# Engineering a minibinder against a Streptomyces acyl carrier protein

The target is an acyl carrier protein from Streptomyces.

Target sequence: MSNPTHEQLYDRLVAVLQYLHDAPAEQLTPDATYAGLGVDSLTMVEISLRLERELGVEVTDTELSQDLSLAETVRLIESKLSADGPLHQTTA

Starting binder: SLEAEIAALSPANRREFDRYFPRYWRRFEPGFPQKLRDIARANARAAGAPGAEEAGVEDVPEATYMAVKREAELITRRLALEELQLRNQ

This is the structural model for those sequences.
């Protein structure tokens, strides 16, 4: 099982955001920030918790700020999945 | 309703729910001041007050504070119930 692709992670993030935040789909672009979309701070916490639960990565409130774009969020998740990768699977 | 679903949990599921709830709740405590500041600033802007962007948590009515806390509690309950449902699959 390989890590999810950037596109798969982006689609997952958009689905979470559409569930939690009432914004037109055309506004959910890679460059859009949570602040620009009007996402409040409680919703930011819920996004982080749902991403952690669905993807098994830890995303803190300082890492997932309202200043981030959707693309930047995906890159953050990618970095955490890579860091959490096969270090424990090496037989060295 | 959410309350009715929680009230209907078996004793074993109630114990698991009670384990999940505080883990999620802890994450909302840092977010309270930010949401309250945002509300205070929005209220001051709507009133035309000078220095609206300097409004803080202390400028929020108690009823608004309680409403935001209730919102966070409802979100936390939903998350804990969903986790229980996922683990029971």
């Amino acid at each position: 099982m390989s890590n999810p692709t950037h596109e798969q992670l982006y689609d997952r993030l958009v689905a979470v955001l559409q569930y939690l935040h009432d914004a037109p789909a055309e506004q959910l672009t890679p460059d859009a920030t949570y602040a620009g979309l009007g996402v409040d701070s409680l919703t930011m916490v819920e996004i982080s918790l749902r991403l952690e639960r669905e993807l098994g990565v830890e995303v803190t409130d300082t890492e997932l700020s309202q200043d981030l774009s959707l693309a930047e969020t995906v890159r953050l998740i990618e970095s955490k999945l890579s860091a959490d990768g096969p270090l424990h699977q090496t037989t060295a | 309703s959410l309350e009715a679903e929680i009230a209907a949990l078996s004793p074993a599921n109630r114990r698991e729910f009670d384990r999940y709830f505080p883990r999620y709740w802890r994450r909302f405590e840092p977010g309270f001041p930010q949401k309250l500041r945002d509300i205070a600033r929005a209220n001051a802007r709507a009133a035309g007050a000078p220095g609206a962007e300097e409004a803080g948590v202390e400028d929020v009515p108690e009823a608004t504070y309680m409403a935001v806390k209730r919102e966070a509690e409802l979100i936390t309950r939903r998350l804990a119930l969903e986790e229980l449902q996922l683990r029971n699959q």

All structures and changes in binding described here are computed predictions, not laboratory measurements.

## Around target L42 and L49

The first mutant, R23->Y + Q34->K + I75->R, is predicted to bind far more weakly than its parent, the starting binder. Binder Y23 gains a hydrogen bond to target E52. Where I75 only packed against target E46, R75 forms a salt bridge and also reaches L42 and T43. However, K34 loses most of the contact with target S41, and binder R27 loses its bonds to target V59 and D61. New contacts alone do not guarantee a better interface.

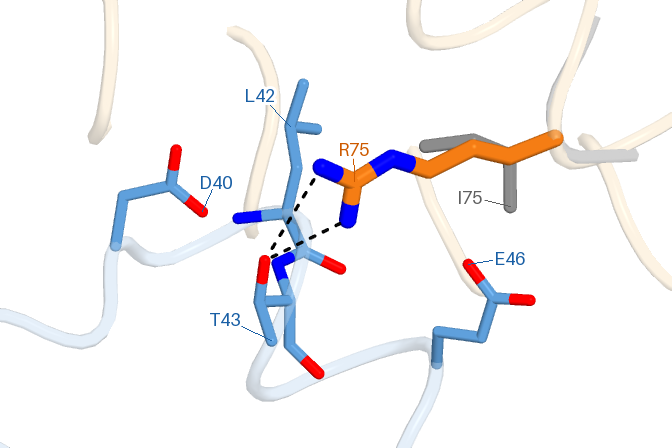
I75->R beside target D40, L42, T43 and E46, with the old side chain gray, the new one orange and target residues blue. Here and below, any dashes link polar atoms that lie close in one sampled model; the discussion ignores those that don't recur across predictions.

With Y24->I + P30->K + V68->F, predicted affinity falls sharply. Binder Y24 rests against target L49, which the smaller isoleucine only grazes. F68 adds packing against target L42, and position 30 has no stable contact either way. Binder K35 also loses its salt bridge to target D40. Uncovering L49 is a plausible cost, but the three effects cannot be separated.

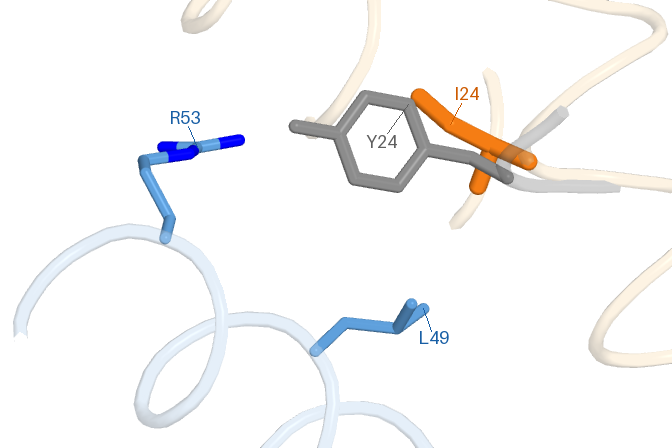
Y24->I beside target L49 and R53.

The single substitution A72->L, in binder helix 3, ranks far worse. Both side chains touch target L42, but with leucine the binder shifts, and its Y24, Q34 and K35 lose interactions with target L49, S41 and D40, respectively. Leucine is probably too bulky for this space, even though it faces a hydrophobic partner.

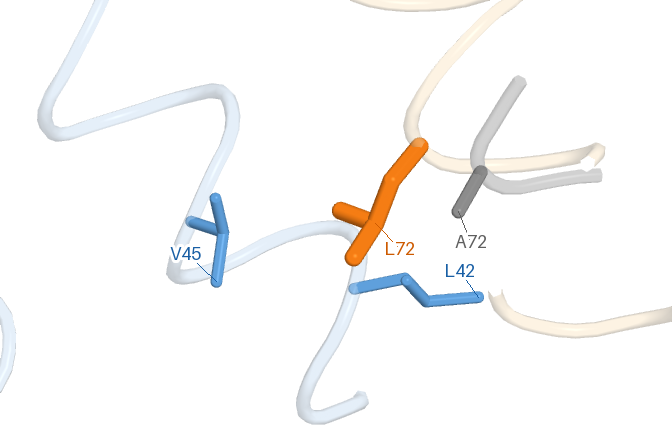
A72->L beside target L42 and V45.

## Around target E52 and R53

Y24->Q + A72->V + E82->D is expected to hurt binding badly. The mutant cannot be placed reliably on the target, so its contacts are unknown. In the parent, Y24 and A72 meet target L49 and L42, while E82 forms salt bridges with target R50 and R53. Glutamine offers less nonpolar surface than tyrosine, and aspartate has less reach than glutamate; either could matter.

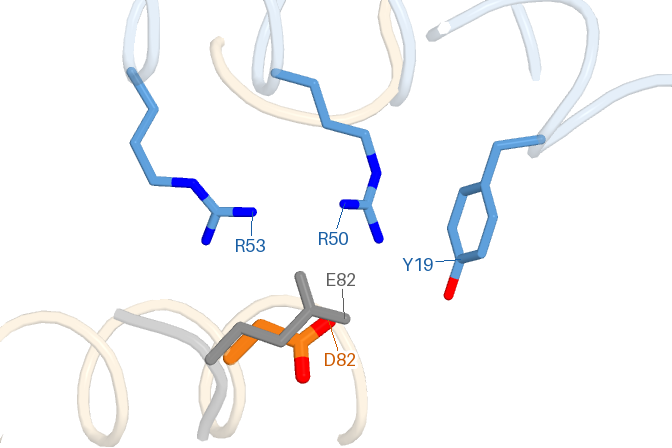
E82->D laid onto the parent's pose, with target Y19, R50 and R53.

Predicted affinity also falls steeply for Y24->R + R27->K + L79->M, again without a dependable model of the complex. The parent's R27 touches target S48, L49, E52, V59 and D61, and its L79 lies against target E46, L49 and R50. Lysine keeps the charge of arginine but lacks its branched array of hydrogen bond donors. All three substitutions also border target L49, so the damage may be shared.

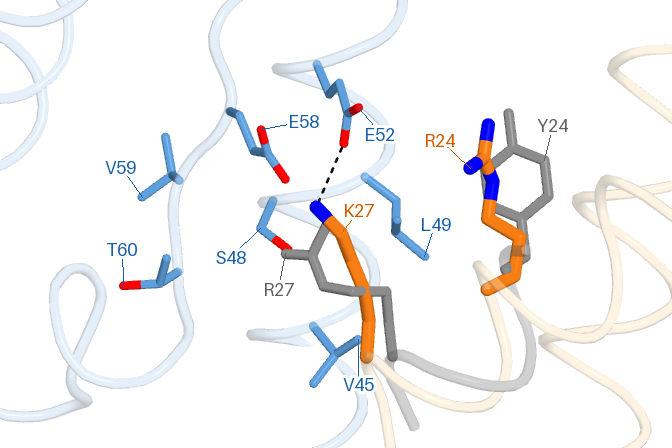
R27->K and Y24->R near target S48, L49, E52 and V59.

## Outside the contact surface

K69->E is predicted to bind more tightly. Neither side chain at this helix 3 position holds a contact with the target, so contacts do not explain the gain. The charge reversal might act within the binder itself. This mutant becomes the parent.

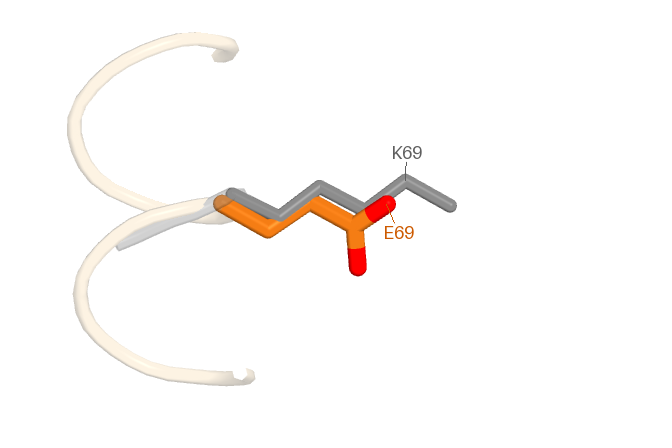
K69->E, with no target residue near enough to draw.

R14->M, in helix 2, ranks far worse than the new parent. Position 14 has no lasting target contact before or after, yet the interface rearranges. Binder Y24 and Q34 lose their packing against target L49 and S41, while binder I39 settles against target S41 and L42. How the substitution causes this is unclear.

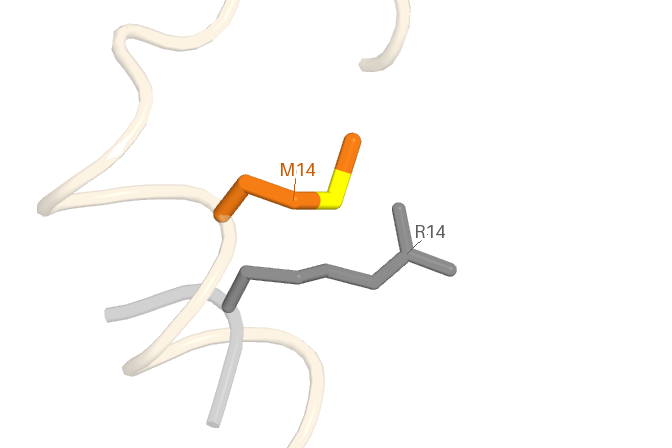
R14->M, with no target residue in drawing range.

## The charged patch at target E46, R50 and R53

For P30->G + A72->V + I75->H, predicted affinity falls. V72 keeps the contact with target L42, and H75 adds packing there and a hydrogen bond to target E46. Glycine gives up proline's faint contact with target D61, and nearby binder R27 loses hydrogen bonds to target S48 and V59. Losses along helix 2 may outweigh the gains on helix 3.

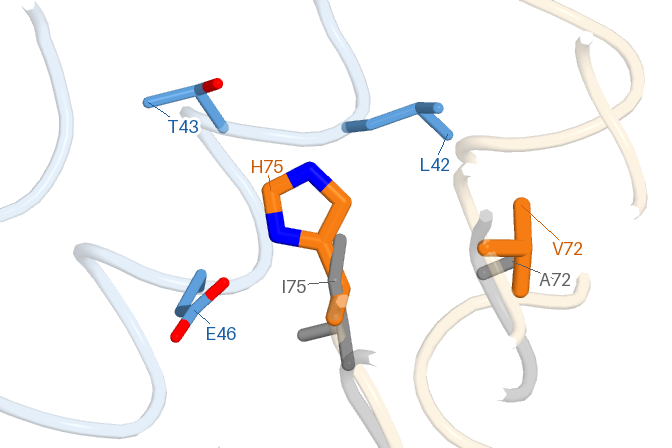
I75->H and A72->V beside target L42, T43 and E46.

E82->K + E83->R + R87->N is predicted to bind much more weakly, and no trustworthy bound arrangement emerges. In the parent, E82 pairs with target R50 and R53, E83 brushes R53, and R87 has no stable partner on the target. Replacing two acids with bases beside these arginines probably turns attraction into repulsion.

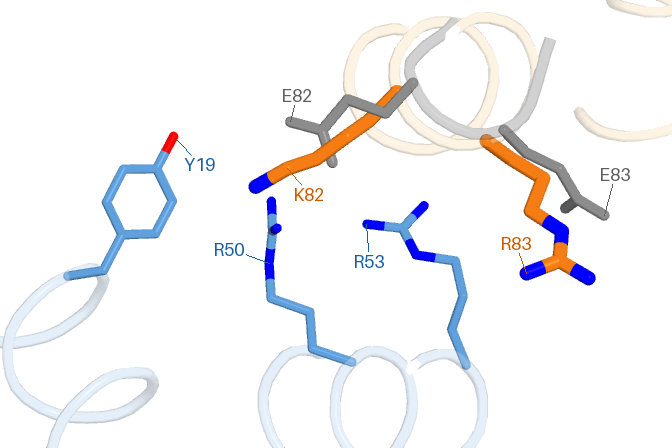
E82->K and E83->R laid onto the parent's pose, with target Y19, R50 and R53.

V68->A + E71->R + E82->Y ranks far worse. R71 turns a like-charge pairing with target D40 into a salt bridge, and position 68 still only grazes target L42. Y82 lies against target R50 and R53 and hydrogen bonds to E54, but cannot make glutamate's salt bridges. That loss is a likely contributor, although binder F28 also loses its packing against target L49.

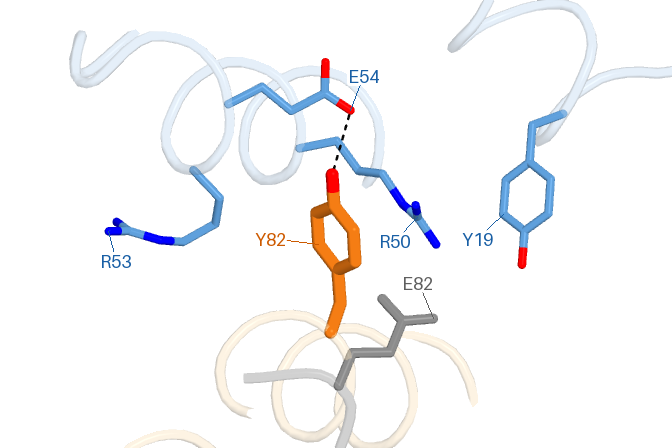
E82->Y beside target Y19, R50, R53 and E54.

## Near the target loops at D40 and D61

A large fall in predicted affinity follows R27->F + E71->D + L86->N. The mutant's placement is too uncertain to read contacts from, but phenylalanine cannot reproduce the salt bridges of R27 to target E52 and D61. The other substitutions may reduce packing, since the parent's E71 leans on target L42 and its L86 on target R53.

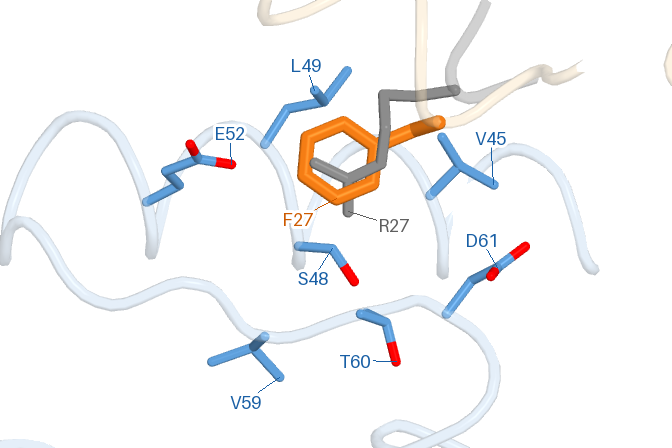
R27->F near target S48, L49, E52, V59 and D61.

K35->N + I75->T + R87->S is expected to hurt greatly, and it too yields no reliable complex. The parent's K35 forms a salt bridge with target D40 and lies along L42, roles that a short, neutral asparagine is unlikely to fill. Threonine also offers less surface than I75 toward target E46, while R87 has no stable contact to lose.

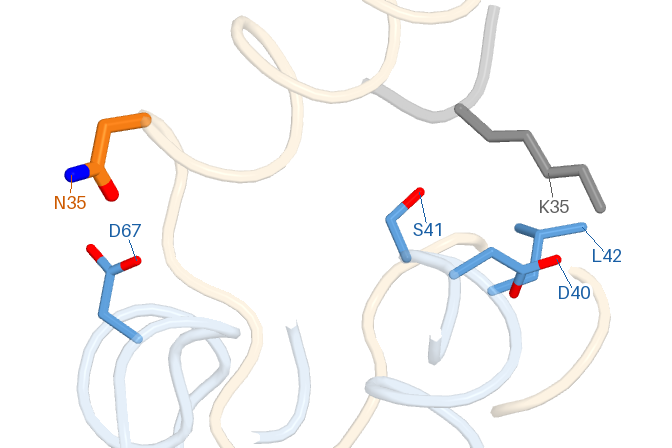
K35->N laid onto the parent's pose, with target D40, S41, L42 and D67.

F32->I + D38->L + L86->Y is predicted to bind more weakly. Position 32 stays in marginal contact with target L42, position 38 loses a light touch on target S41, and Y86 does not keep leucine's packing against target R53. These peripheral changes may add up, but none is clearly responsible.

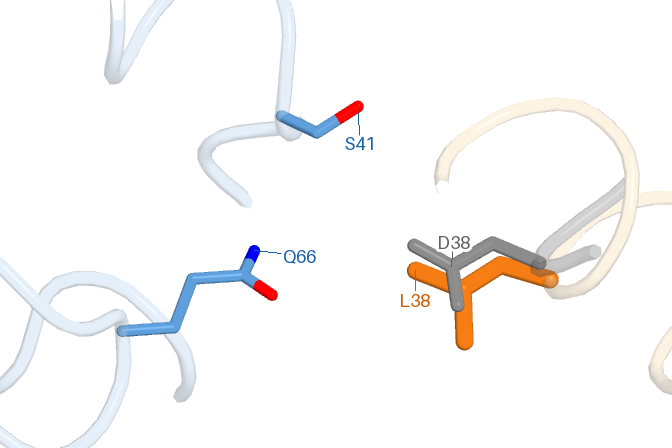
D38->L beside target S41 and Q66.

The mutant G31->M + E71->Y + E83->Q ranks worse. The backbone of binder G31 hydrogen bonds to target S41, whereas methionine packs against target V45 instead. Binder K35 loses its own backbone bond to S41, suggesting that glycine permits a close approach here. Y71 stays on target L42 while removing a negative charge near D40, and position 83 still just brushes target R53.

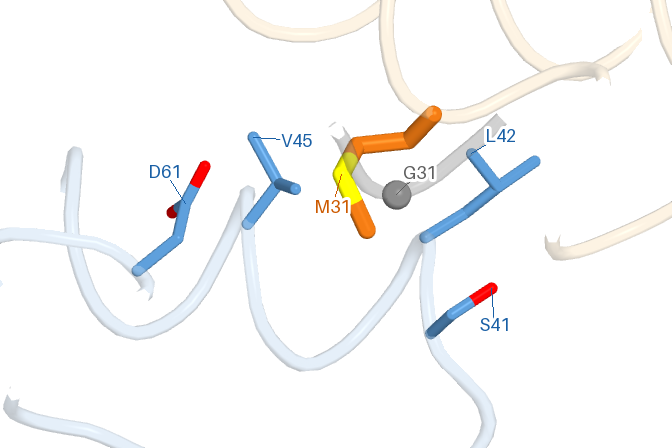
G31->M beside target S41, L42, V45 and D61.

## Target T43, E46 and the surrounding binder surface

With A72->V + I75->R + R77->A, predicted affinity rises. Valine keeps alanine's contact with target L42. Where isoleucine only packed against target E46, R75 forms a salt bridge, hydrogen bonds to T43 and lies against L42, which suits a site with both charged and nonpolar character. Position 77 holds no target contact, and binder R27 loses its bond to target V59. V72 and R75 each appeared in mutants that ranked worse, so the accompanying substitutions evidently matter. All three pass into the new parent.

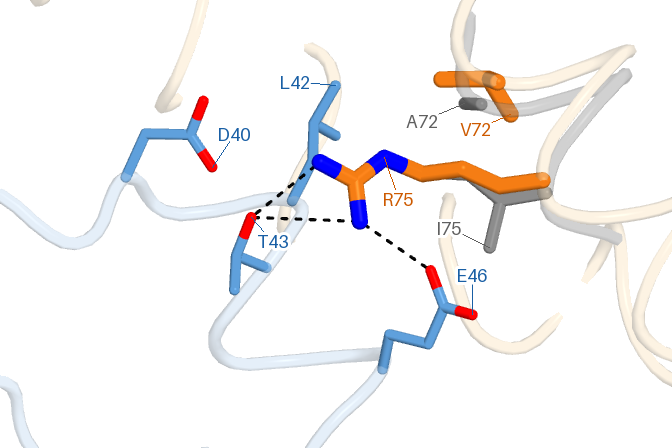
I75->R and A72->V beside target D40, L42, T43 and E46.

E5->Q + P33->L + A67->R is expected to help binding. None of these positions has a stable target contact before or after, though binder F28 gains packing against target E46. Removing a proline may steady helix 2, but the contacts do not establish a cause. All three substitutions are kept.

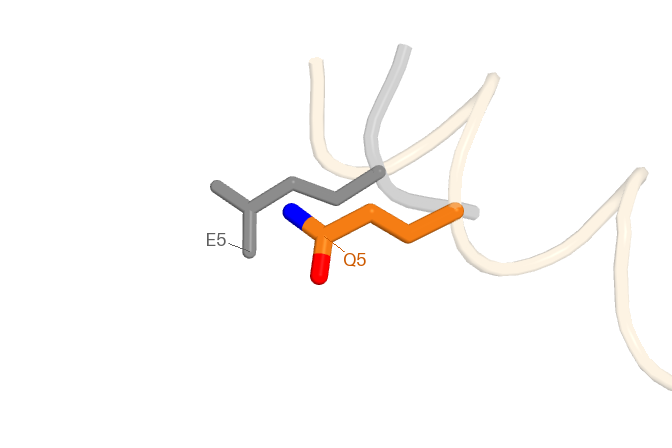
E5->Q, with no target residue near enough to draw.

## What the target asks of a binder

The best design carries E5->Q + P33->L + A67->R + K69->E + A72->V + I75->R + R77->A. It ranks far better than the starting binder, and its interface is predicted with confidence.

Final binder: SLEAQIAALSPANRREFDRYFPRYWRRFEPGFLQKLRDIARANARAAGAPGAEEAGVEDVPEATYMRVEREVELRTARLALEELQLRNQ

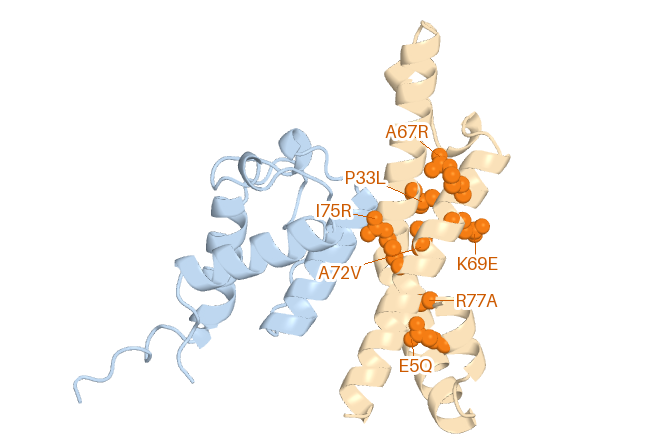
The final complex, with the target pale blue, the binder pale orange and side chains that differ from the start as orange spheres.

The predictions favor a well-fitted nonpolar center. Aromatic binder residues cover the target's hydrophobic face, with F28 across L42, V45 and L49, and Y24 on L49. Binder position 72 suits a small side chain, alanine or valine, against target L42, while L79 supplies packing along target E46 and R50.

Around this center they favor complementary charges: binder K35 for target D40, R75 for target E46, R27 for target E52, and E82 for target R50 and R53. Glycine at binder position 31 appears to leave room for backbone hydrogen bonds to target S41. Most of these preferences are inferred from combined substitutions, so they remain tentative.

The predictions argue against leucine at binder position 72, removing the ring at 24, and replacing the charged side chains at 27, 35 and 82. They also caution against treating positions without contacts as neutral, since single substitutions at binder positions 14 and 69 move predicted affinity in opposite directions.